User: I have a small helical binder of 74 residues against the DUF4325 domain-containing protein of Candidatus Nitrosocosmicus oleophilus. The site is chemically mixed: greasy side chains sit among lysines on one side and acidic residues on another, with a strand whose backbone can still pair. A binder has to bury oil, match charge and pair with that strand all at once. Here are the two chains.
Target: MIAIHVIFIRDFISEDLKIKKSAATLVEKLIEDIPSNDIIIDFSNVNSITPEFVHQYLISKRKIKKEIHEVNLPSYVESIISKAQKSIKVT
Starting binder: NEEEDENDPSEEGRELRRLRRMIRRSLYSPSVVRTVPVRKGESRSQAVLREMRDNGIVDEGYARRLAAKEAAAQ

Folding the sequences together gives this model.
């Protein structure tokens, strides 16, 4: 049995995900402190996301030891994540 | 820091205050938690995908990313 906690990122932040500090705060202050080891982050009803937000989100995600499942990602966001992951590895 | 953000009247300051308020409410309230069995030979992520499908949620992107992740792990 695994306990899964669901977070709708639009409800916590905004339909427009652009502020880097918001990404860091969500991951490092909420997800880290939730007692579940499996977190679903649901991107439903997100209107836009910036590469800067994604980059900070991925950096913050590497600091925690939980399984994060991103669901309902718009296809353009998947491209941003892939590109950002390659950029982090190069540096 | 939080005190500097509490005094920031900009859009960023407002968003961060709201986010911190939402986080406090989430952490101090009973969690909405779903328990999912992990079947024999099934990864944790596969159990998540199955649970989504059992609830009528179709997410081909997640399924594709999971398949790629598991292929890389072999």
């Amino acid at each position: 049995m695994i306990a899964i906690h669901v977070i709708f990122i639009r409800d916590f932040i905004s339909e427009d995900l652009k502020i880097k500090k918001s990404a860091a705060t969500l991951v490092e202050k909420l997800i880290e402190d939730i007692p579940s080891n499996d977190i679903i982050i649901d991107f439903s009803n997100v209107n836009s996301i910036t590469p800067e937000f994604v980059h900070q989100y991925l950096i913050s995600k590497r600091k925690i030891k939980k399984e994060i499942h991103e669901v309902n990602l718009p296809s353009y966001v998947e491209s941003i994540i892939s590109k950002a992951q390659k950029s982090i590895k190069v540096t | 820091n939080e005190e500097e953000d509490e005094n920031d009247p900009s859009e960023e300051g407002r968003e961060l205050r709201r986010l911190r308020r939402m986080i406090r409410r989430s952490l101090y309230s009973p969690s909405v938690v779903r328990t999912v069995p992990v079947r024999k030979g099934e990864s944790r992520s596969q159990a998540v995908l199955r649970e989504m499908r059992d609830n009528g949620i179709v997410d081909e992107g997640y399924a594709r990313r999971l398949a790629a992740k598991e292929a890389a792990a072999q």
How does the binder meet this surface, and how far can I trust what you tell me?

Model: Helix 2 of the binder does much of the work. Its L19, I23 and L27 lie against the target's greasy residues, including F12, I13 and L30, while its E11 faces the target's K18. The segment from R34 to V38 pairs with the target strand around I2 and I4. Helices 3 and 4 cover the far side, where the binder's R64, R65 and K69 meet the target's acidic E67 and E78. As for trust, structures and outcomes are all computed: each effect comes from comparing a structure prediction model's interface scores, and nothing here was measured.

User: Take the starting design as the reference. The first candidate has L to W at position 27, V to Q at position 33 and V to I at position 38. Does it outperform the reference at binding?

Model: In the reference, L27 on helix 2 lies against the target's L30, D33 and I34. V33, in a loop, only grazes A3, I4, H5 and S36, and V38 rests on I2. No, the candidate is predicted to underperform, so the reference stays. The model does not settle on a reliable placement for it, so the new contacts can't be read and the three replacements can't be told apart. One possibility is that W, much bulkier than L, is hard to fit at position 27.

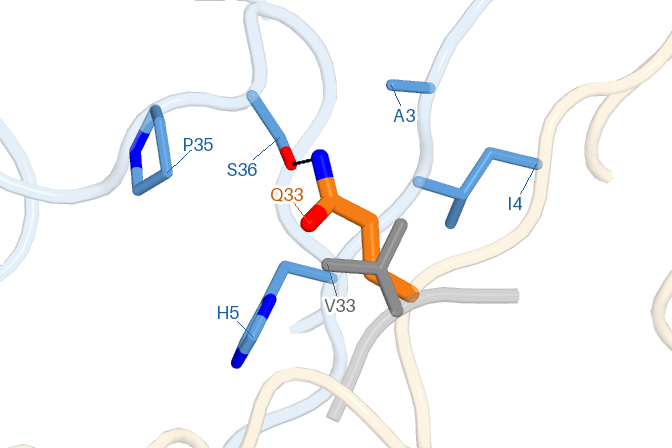
V to Q at position 33, with the old side chain in gray, the new one in orange and the target's A3, I4, H5, P35 and S36 in blue. Only one of the repeated predictions is pictured each time, with dashes for its possible hydrogen bonds; the text goes by what most predictions agree on, which may be fewer bonds.

User: Next, S to V at position 26 together with R to V at position 44. What is the expected effect on binding?

Model: S26 on helix 2 touches the target's F12. R44, on helix 3, lies over I2 and forms a salt bridge with D38. The pair is expected to enhance binding, and it becomes the new reference. V26 now meets L30 as well as F12, and V44 gives up the salt bridge to sit against I4, D38 and H69. The strand pairing shifts too, with R34's backbone now bonded to the target's V6 instead of I4. A likely reason is that the extra greasy contact outweighs the lost charge pair, though the two replacements were not separated.

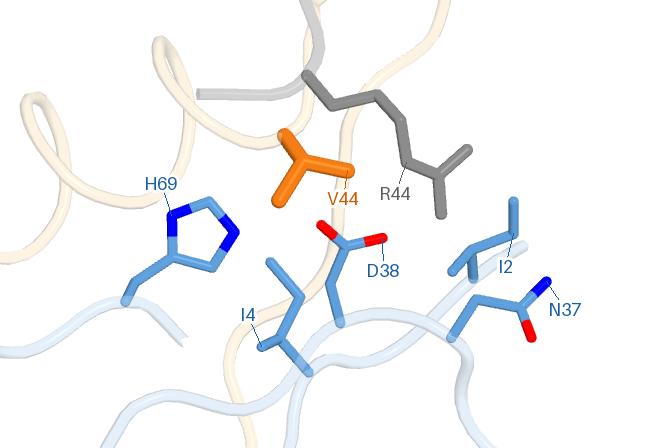
R to V at position 44, beside the target's I2, I4, N37, D38 and H69.

User: On that new reference, try L to E at position 19, V to N at position 26 and I to F at position 57. Gain, loss or neutral?

Model: L19 is in the middle of helix 2, against the target's F12, I13, S22 and T25. V26 covers F12 and L30, and I57, in a loop, just brushes N72. Label it a loss, and a large one by prediction; the reference is unchanged. Again the model gives no dependable placement, so there are no new contacts to interpret. A plausible inference is that E19 puts a charge, and N26 a polar group, where the target offers greasy surface, but the blame can't be divided.

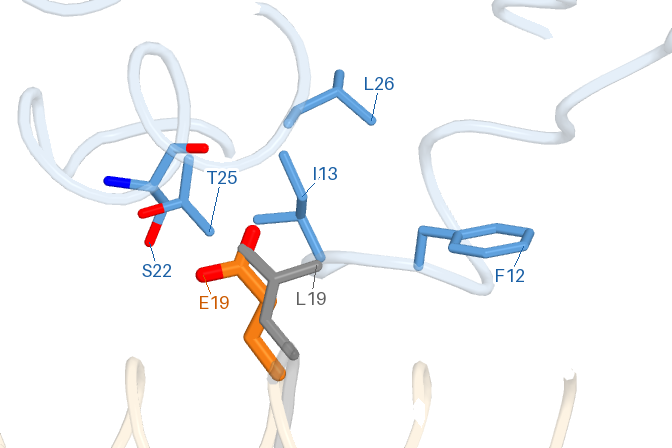
L to E at position 19, facing the target's F12, I13, S22, T25 and L26.

User: Now L to D at position 16, V to L at position 32 and E to Y at position 51. Would you call the result a stronger or a weaker binder?

Model: L16 on helix 2 lies along the target's K21 and S22. V32, in the following loop, and E51, on helix 3, have no steady contact with the target. The prediction is a stronger binder, and all three replacements carry forward. D16 forms a salt bridge with K21, although the binder's D5 loses its own bridge to that lysine. Y51 reaches V6 and I40 and hydrogen-bonds to D42, while L32 still touches nothing steadily. Y51 may matter most, since an aromatic ring with a hydroxyl can serve both greasy and polar neighbors, but no candidate isolates it.

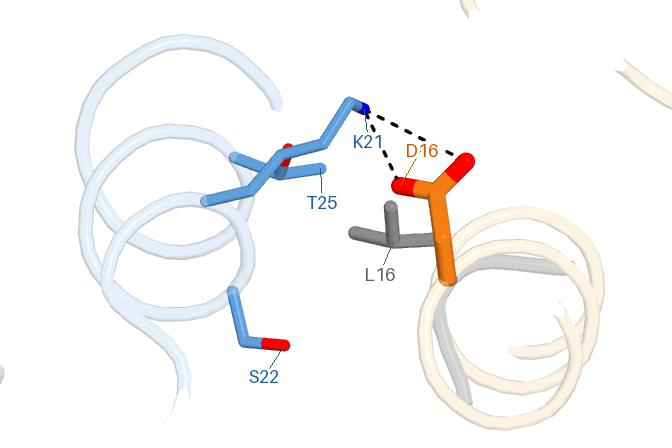
L to D at position 16, near the target's K21, S22 and T25.

User: A single replacement this time: P to E at position 37. Does it outperform the reference?

Model: P37 is in the binder's strand segment and makes only light contact with the target's M1, I2 and A3. No, the two are predicted to perform alike, and the reference is kept. E37 rests against M1, and the binder's D5 regains its salt bridge with K21. The likely reading is that this position has little at stake, as P37 contributed little to begin with.

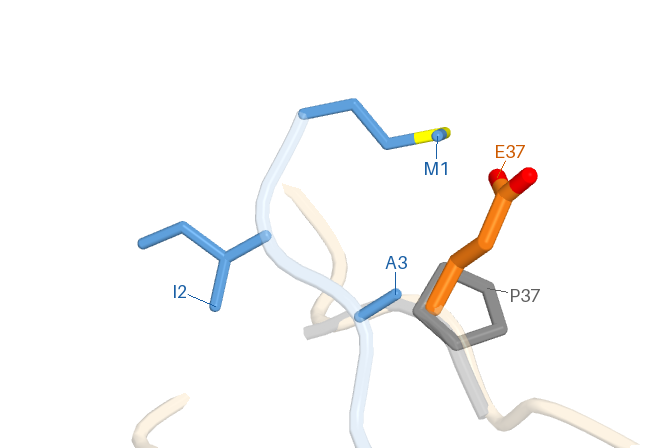
P to E at position 37, beside the target's M1, I2 and A3.

User: What is the expected effect of V to W at position 26 combined with R to V at position 34?

Model: V26 sits on the target's F12. R34 pairs with V6 through its backbone and also lies against that residue. The combination is expected to diminish binding, so it is dropped. That is striking, because W26 spreads over H5, I7, F12, L30 and I34. V34 still touches V6 but loses the backbone hydrogen bond, and the binder's E15 loses its bond to S22. Those lost polar contacts may cost more than the added aromatic surface returns, though the pair can't be split.

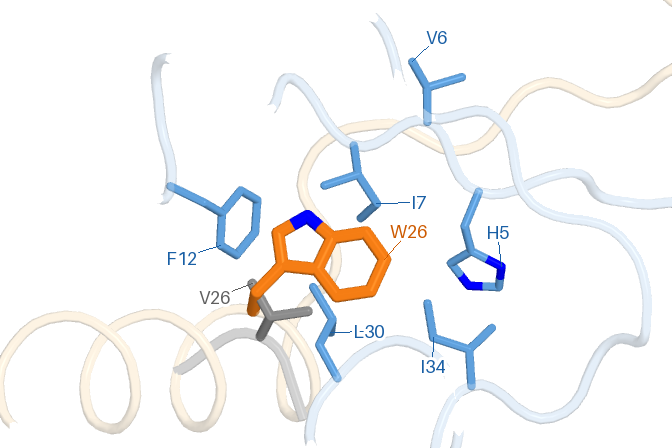
V to W at position 26, among the target's H5, V6, I7, F12, L30 and I34.

User: Consider E to R at position 12, T to A at position 35 and R to N at position 65. How would you label that candidate?

Model: E12 on helix 2 lies over the target's I19, and T35 in the strand segment touches H5. R65 on helix 4 hydrogen-bonds to the backbone of E70 and forms a salt bridge with E78. Label it a loss, by prediction; the reference stands. R12 still covers I19 but brings a positive charge close to K21. A35 keeps only slight contact, and N65 has none that is steady. Like charges at one end and a missing charge pair at the other fit the result, without showing which replacement matters most.

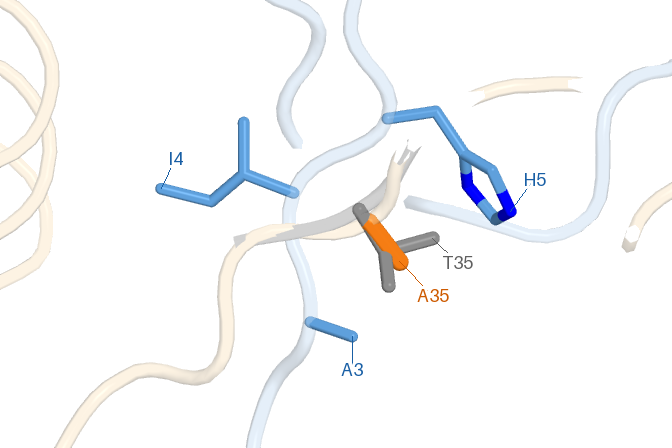
T to A at position 35, near the target's A3, I4 and H5.

User: If R to M at position 34 and Y to F at position 62 were made, would the binder be stronger or weaker?

Model: R34 has its backbone bond to the target's V6 and lies against the same residue. Y62, on helix 4, hydrogen-bonds to H69 and covers H69 and V71. Neither: the prediction is comparable to before, and the reference does not change. M34 keeps the backbone bond and adds contact with F8, while F62 loses the hydrogen bond and touches only V71. The greasy gain at one position may offset the polar loss at the other.

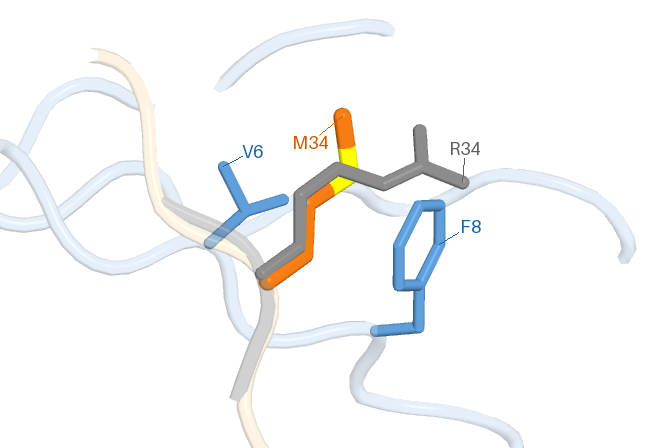
R to M at position 34, beside the target's V6 and F8.

User: Then A to R at position 63, alone. Does it outperform the reference?

Model: A63 is on helix 4 and has no steady contact with the target. Yes, it is predicted to outperform, and R63 joins the reference. Yet R63 touches nothing steadily either. The only change listed at the interface is elsewhere, where the binder's M22 now meets the target's D11. The contacts don't explain this gain, so it is safer to note it than to build a rule on it.

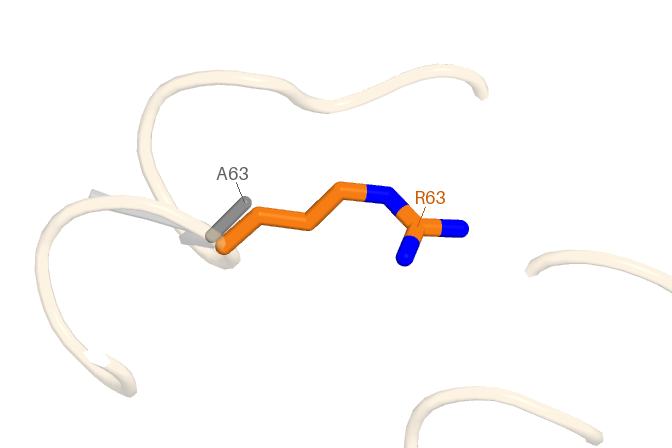
A to R at position 63, where no target residue is close enough to be drawn.

User: Now R to A at position 18 with V to G at position 26. What effect do you expect?

Model: R18 on helix 2 uses its side chain to hydrogen-bond to the backbone of the target's D11, F12 and I13. V26 covers F12 and L30. The expected effect is none, and the reference is kept. That is surprising, since A18 has no steady contact and G26 only skims F12. Contacts that look valuable in a model need not weigh much in its prediction, and nothing here shows what makes up for their loss.

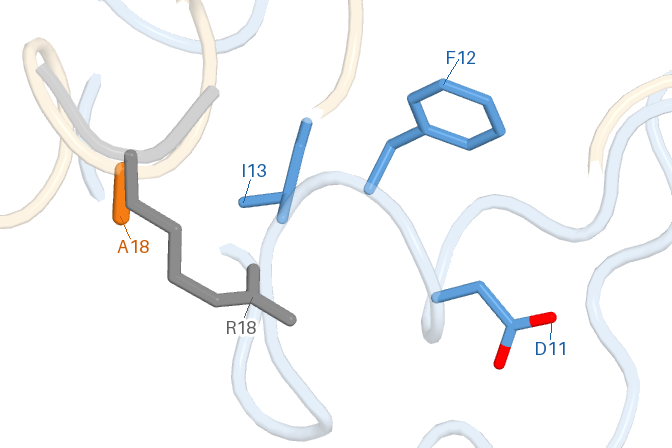
R to A at position 18, near the target's D11, F12 and I13.

User: Keep the charges but change the shapes: E to D at position 15 and R to K at position 18. Gain, loss or neutral?

Model: E15 on helix 2 touches the target's I13 and I19 and hydrogen-bonds to S22. R18 again holds the backbone of D11, F12 and I13. This one is a predicted loss, and the reference remains. D15 keeps only I19, and K18 makes no steady contact. D is shorter than E, which probably explains the lost reach at position 15, but the two replacements came together.

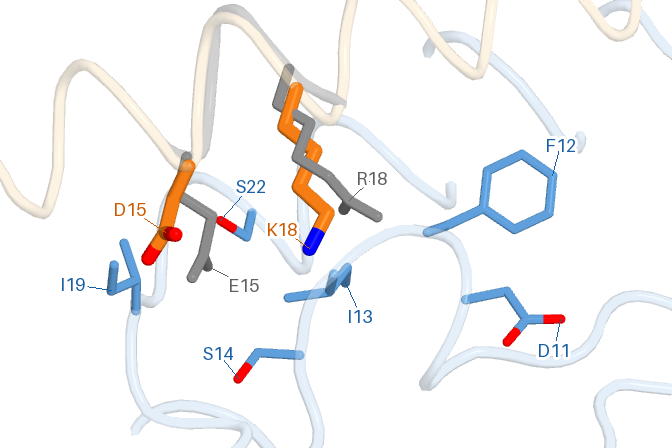
E to D at position 15 and R to K at position 18, with the target's D11, F12, I13, S14, I19 and S22.

User: What about I to M at position 23? Stronger or weaker?

Model: I23 on helix 2 nestles against the target's T25, K29 and L30. The model calls the candidate weaker, so I23 stays. M23 still meets K29 and L30 but loses T25, and the binder's R20 now sits close to K29, positive beside positive. Since M is also greasy, the loss probably reflects shape and flexibility more than polarity.

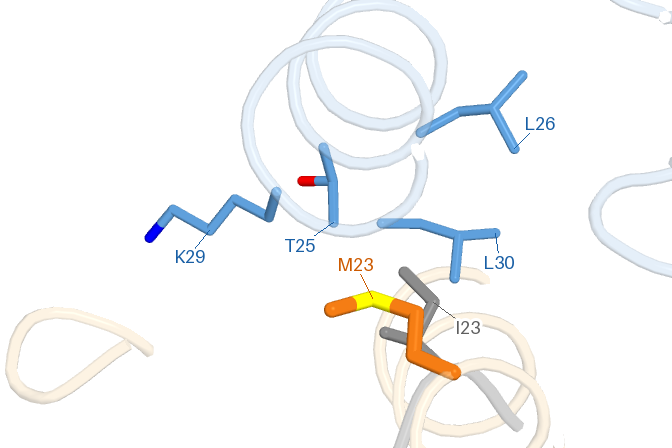
I to M at position 23, against the target's T25, L26, K29 and L30.

User: Try V to E at position 36 and R to E at position 65. Does this candidate outperform the reference?

Model: V36, in the strand segment, pairs with the target's I4 through its backbone. R65 hydrogen-bonds to the backbone of E70 and forms a salt bridge with E78. No, it is predicted to underperform by a wide margin, and it is set aside. E36 keeps the backbone bond, but E65 loses both of R65's contacts. Turning a positive charge negative beside acidic residues is a likely contributor, though the share due to E36 is unknown.

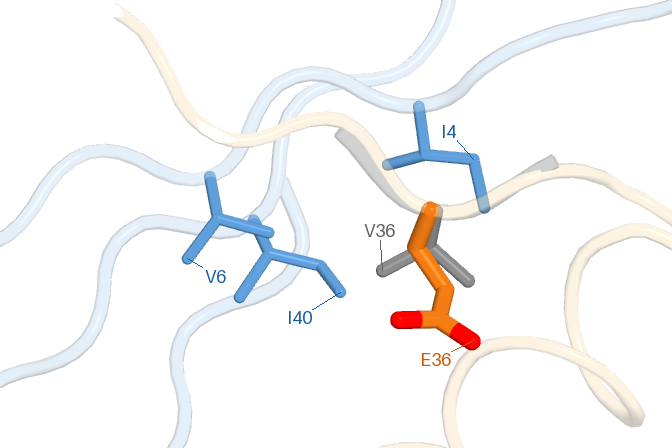
V to E at position 36, beside the target's I4, V6 and I40.

User: And D to K at position 16, R to A at position 18 and D to A at position 59? What is the expected effect?

Model: D16 has a salt bridge with the target's K21 and a hydrogen bond to T25. R18 holds the backbone of D11, F12 and I13. D59, in a loop, hydrogen-bonds to the backbone of N72 but sits close to the like-charged E78. The three together are expected to diminish binding, and the reference holds. None of the new side chains makes steady contact, and the binder's E11 also loses its salt bridge with K18. K16 places a positive charge in a region rich in lysines, a reasonable suspect but not an isolated one.

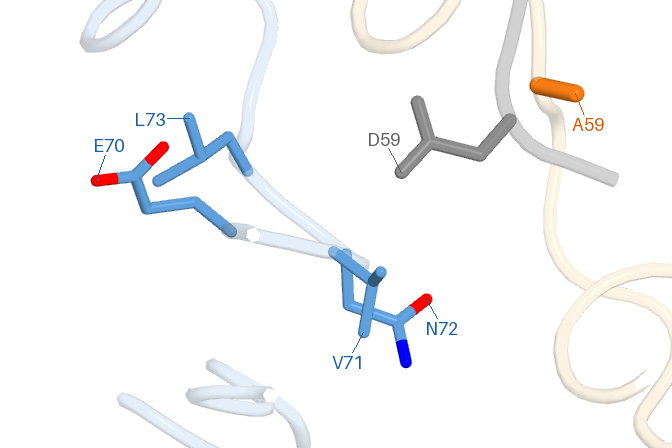
D to A at position 59, near the target's E70, V71, N72 and L73.

User: Stay at position 16, but make only D to M. How do you label it?

Model: As before, D16 binds K21 through charge and T25 through a hydrogen bond. Label it a gain, by prediction, and M16 enters the reference. M16 gives up both polar bonds and lies across the target's K21, S22 and T25. The likely reason is that a longer, uncharged side chain covers more of this patch, which here seems worth more than the salt bridge. As the only replacement, it earns the credit.

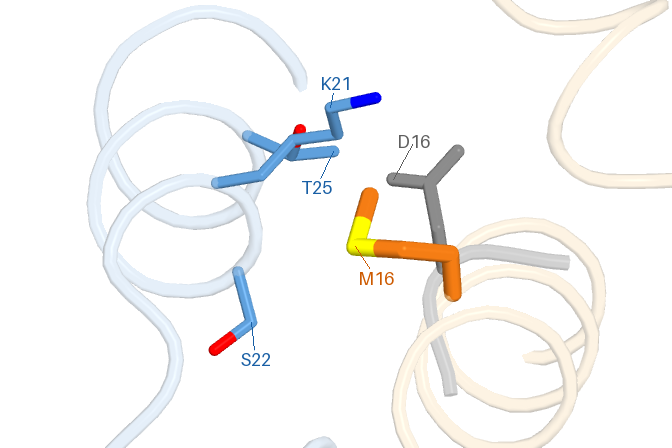
D to M at position 16, over the target's K21, S22 and T25.

User: If G to L were made at position 61, would you call the result stronger or weaker?

Model: G61, at the start of helix 4, comes only marginally near the target's E78. Neither; the modelled binding is comparable to before, and G61 stays. L61 does gain contact with L73 and E78. However, the binder's R65 swaps its salt bridge with E78 and its bond to the backbone of E70 for a salt bridge with E70, and ends up near the target's K61. The new greasy contact and the disturbed charges may cancel out.

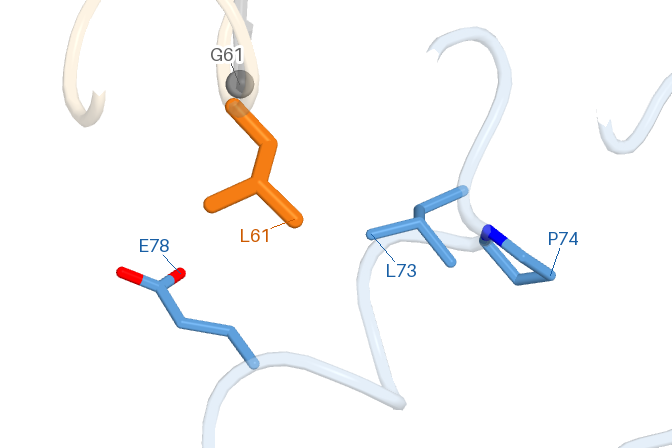
G to L at position 61, near the target's L73, P74 and E78.

User: Now E to N at position 15, L to P at position 19 and A to L at position 47. Does it outperform the reference?

Model: E15 touches the target's I13, I19 and S22 and hydrogen-bonds to S22. L19 fills the space between F12, I13, S22 and T25, and A47 on helix 3 lightly meets I4. No, it is predicted to fall far short, and the reference is unchanged. N15 and P19 have no steady contact, and the nearby D5, E11 and E12 lose theirs. L47 does settle on I4. P is a poor fit inside a helix, so P19 probably disrupts helix 2, although the other two replacements came with it.

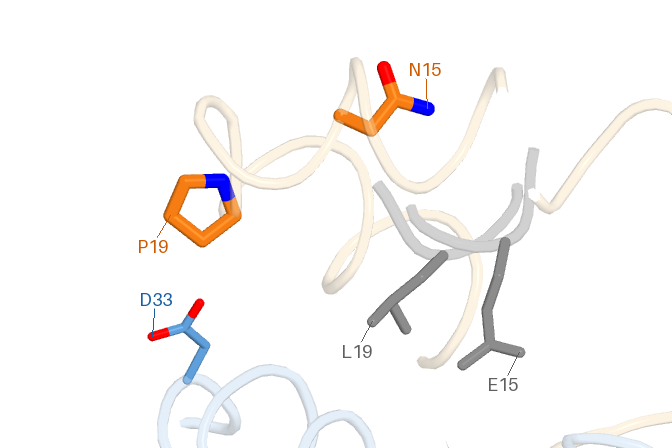
L to P at position 19 and E to N at position 15, with the old binder laid onto the new pose and the target's D33 drawn.

User: And I to N at position 23, by itself. What do you expect?

Model: In the current reference, I23 rests on the target's L30. The replacement is expected to diminish binding, so I23 remains. N23 still touches L30 and even gains a hydrogen bond to D33, while the binder's E15 loses contact with I13 and S22. The likely reason is that a polar side chain is a poor trade for a greasy one beside L30, even with a new hydrogen bond.

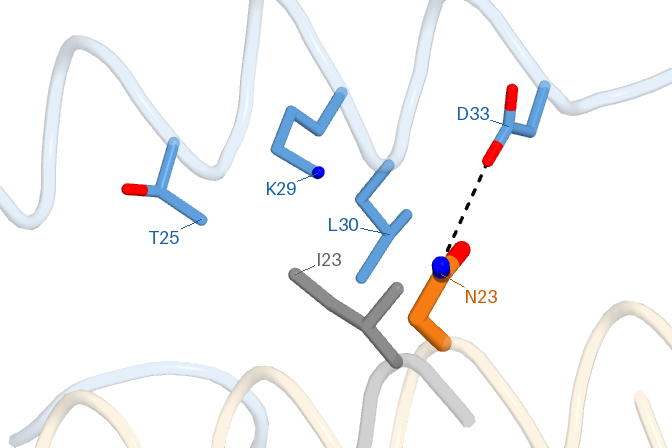
I to N at position 23, beside the target's T25, K29, L30 and D33.

User: So which design comes out best overall, and how does it differ from the start?

Model: The best is the reference as it now stands, with M16, V26, L32, V44, Y51 and R63. It is predicted to be far better than the starting design, and its modelled interface is confident.
Best design: NEEEDENDPSEEGREMRRLRRMIRRVLYSPSLVRTVPVRKGESVSQAVLRYMRDNGIVDEGYRRRLAAKEAAAQ

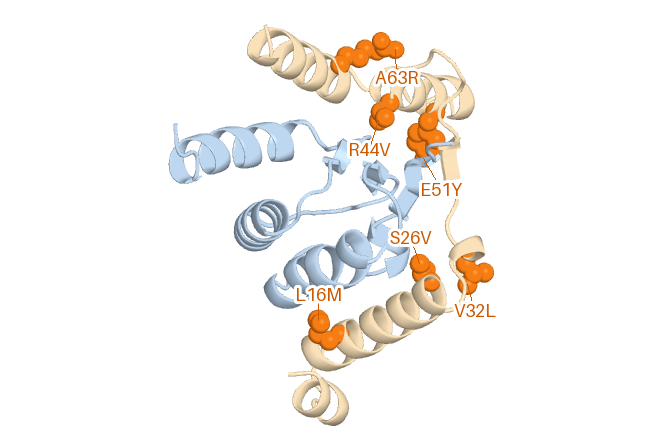
The whole final complex, with the target in pale blue, the binder in pale orange and the side chains that differ from the start as orange spheres.

User: What does this target want from a binder, then?

Model: The predictions favor a greasy face on helix 2 above all. Position 23 gives the cleanest lesson: I beats both M and N, each tried alone, against the target's L30. Position 19 wants L beside F12 and I13; E and P both appeared in candidates that fell far behind, though never alone. At position 16, M beats D directly, and K appeared only in a losing combination. The original L was never compared directly with M.

V at position 26 arrived with a gain, but G there, paired with A18, cost nothing, so its own weight is uncertain. V44 and Y51 also came in with winning groups, and their contacts with I4, and with V6, I40 and D42, make them sensible to keep.

Charge should follow the target's. Acidic E11 and E15 suit the side with K18 and S22, and R12 near K21 was part of a loss. On helix 4, R64, R65 and K69 face E67 and E78; N65 and E65 both came with losses. The strand segment should keep its backbone pairing with I2, I4 and V6, and a charge at position 36 is best avoided, though that evidence is shared with E65.

Some positions look forgiving. E37 and L61 changed little alone, as did M34 and F62 together. R18 is ambiguous: losing it was neutral in one pair but part of a loss in other groups. R63 helps in the prediction without a visible contact, so it is worth keeping but not worth turning into a rule.

What to avoid, then, is polar or charged groups against the greasy center, P within helix 2, positive charge beside the lysines and negative charge beside the acidic patch. More contact alone is no guarantee: W26 touched more of the target, yet its candidate was still predicted to be weaker.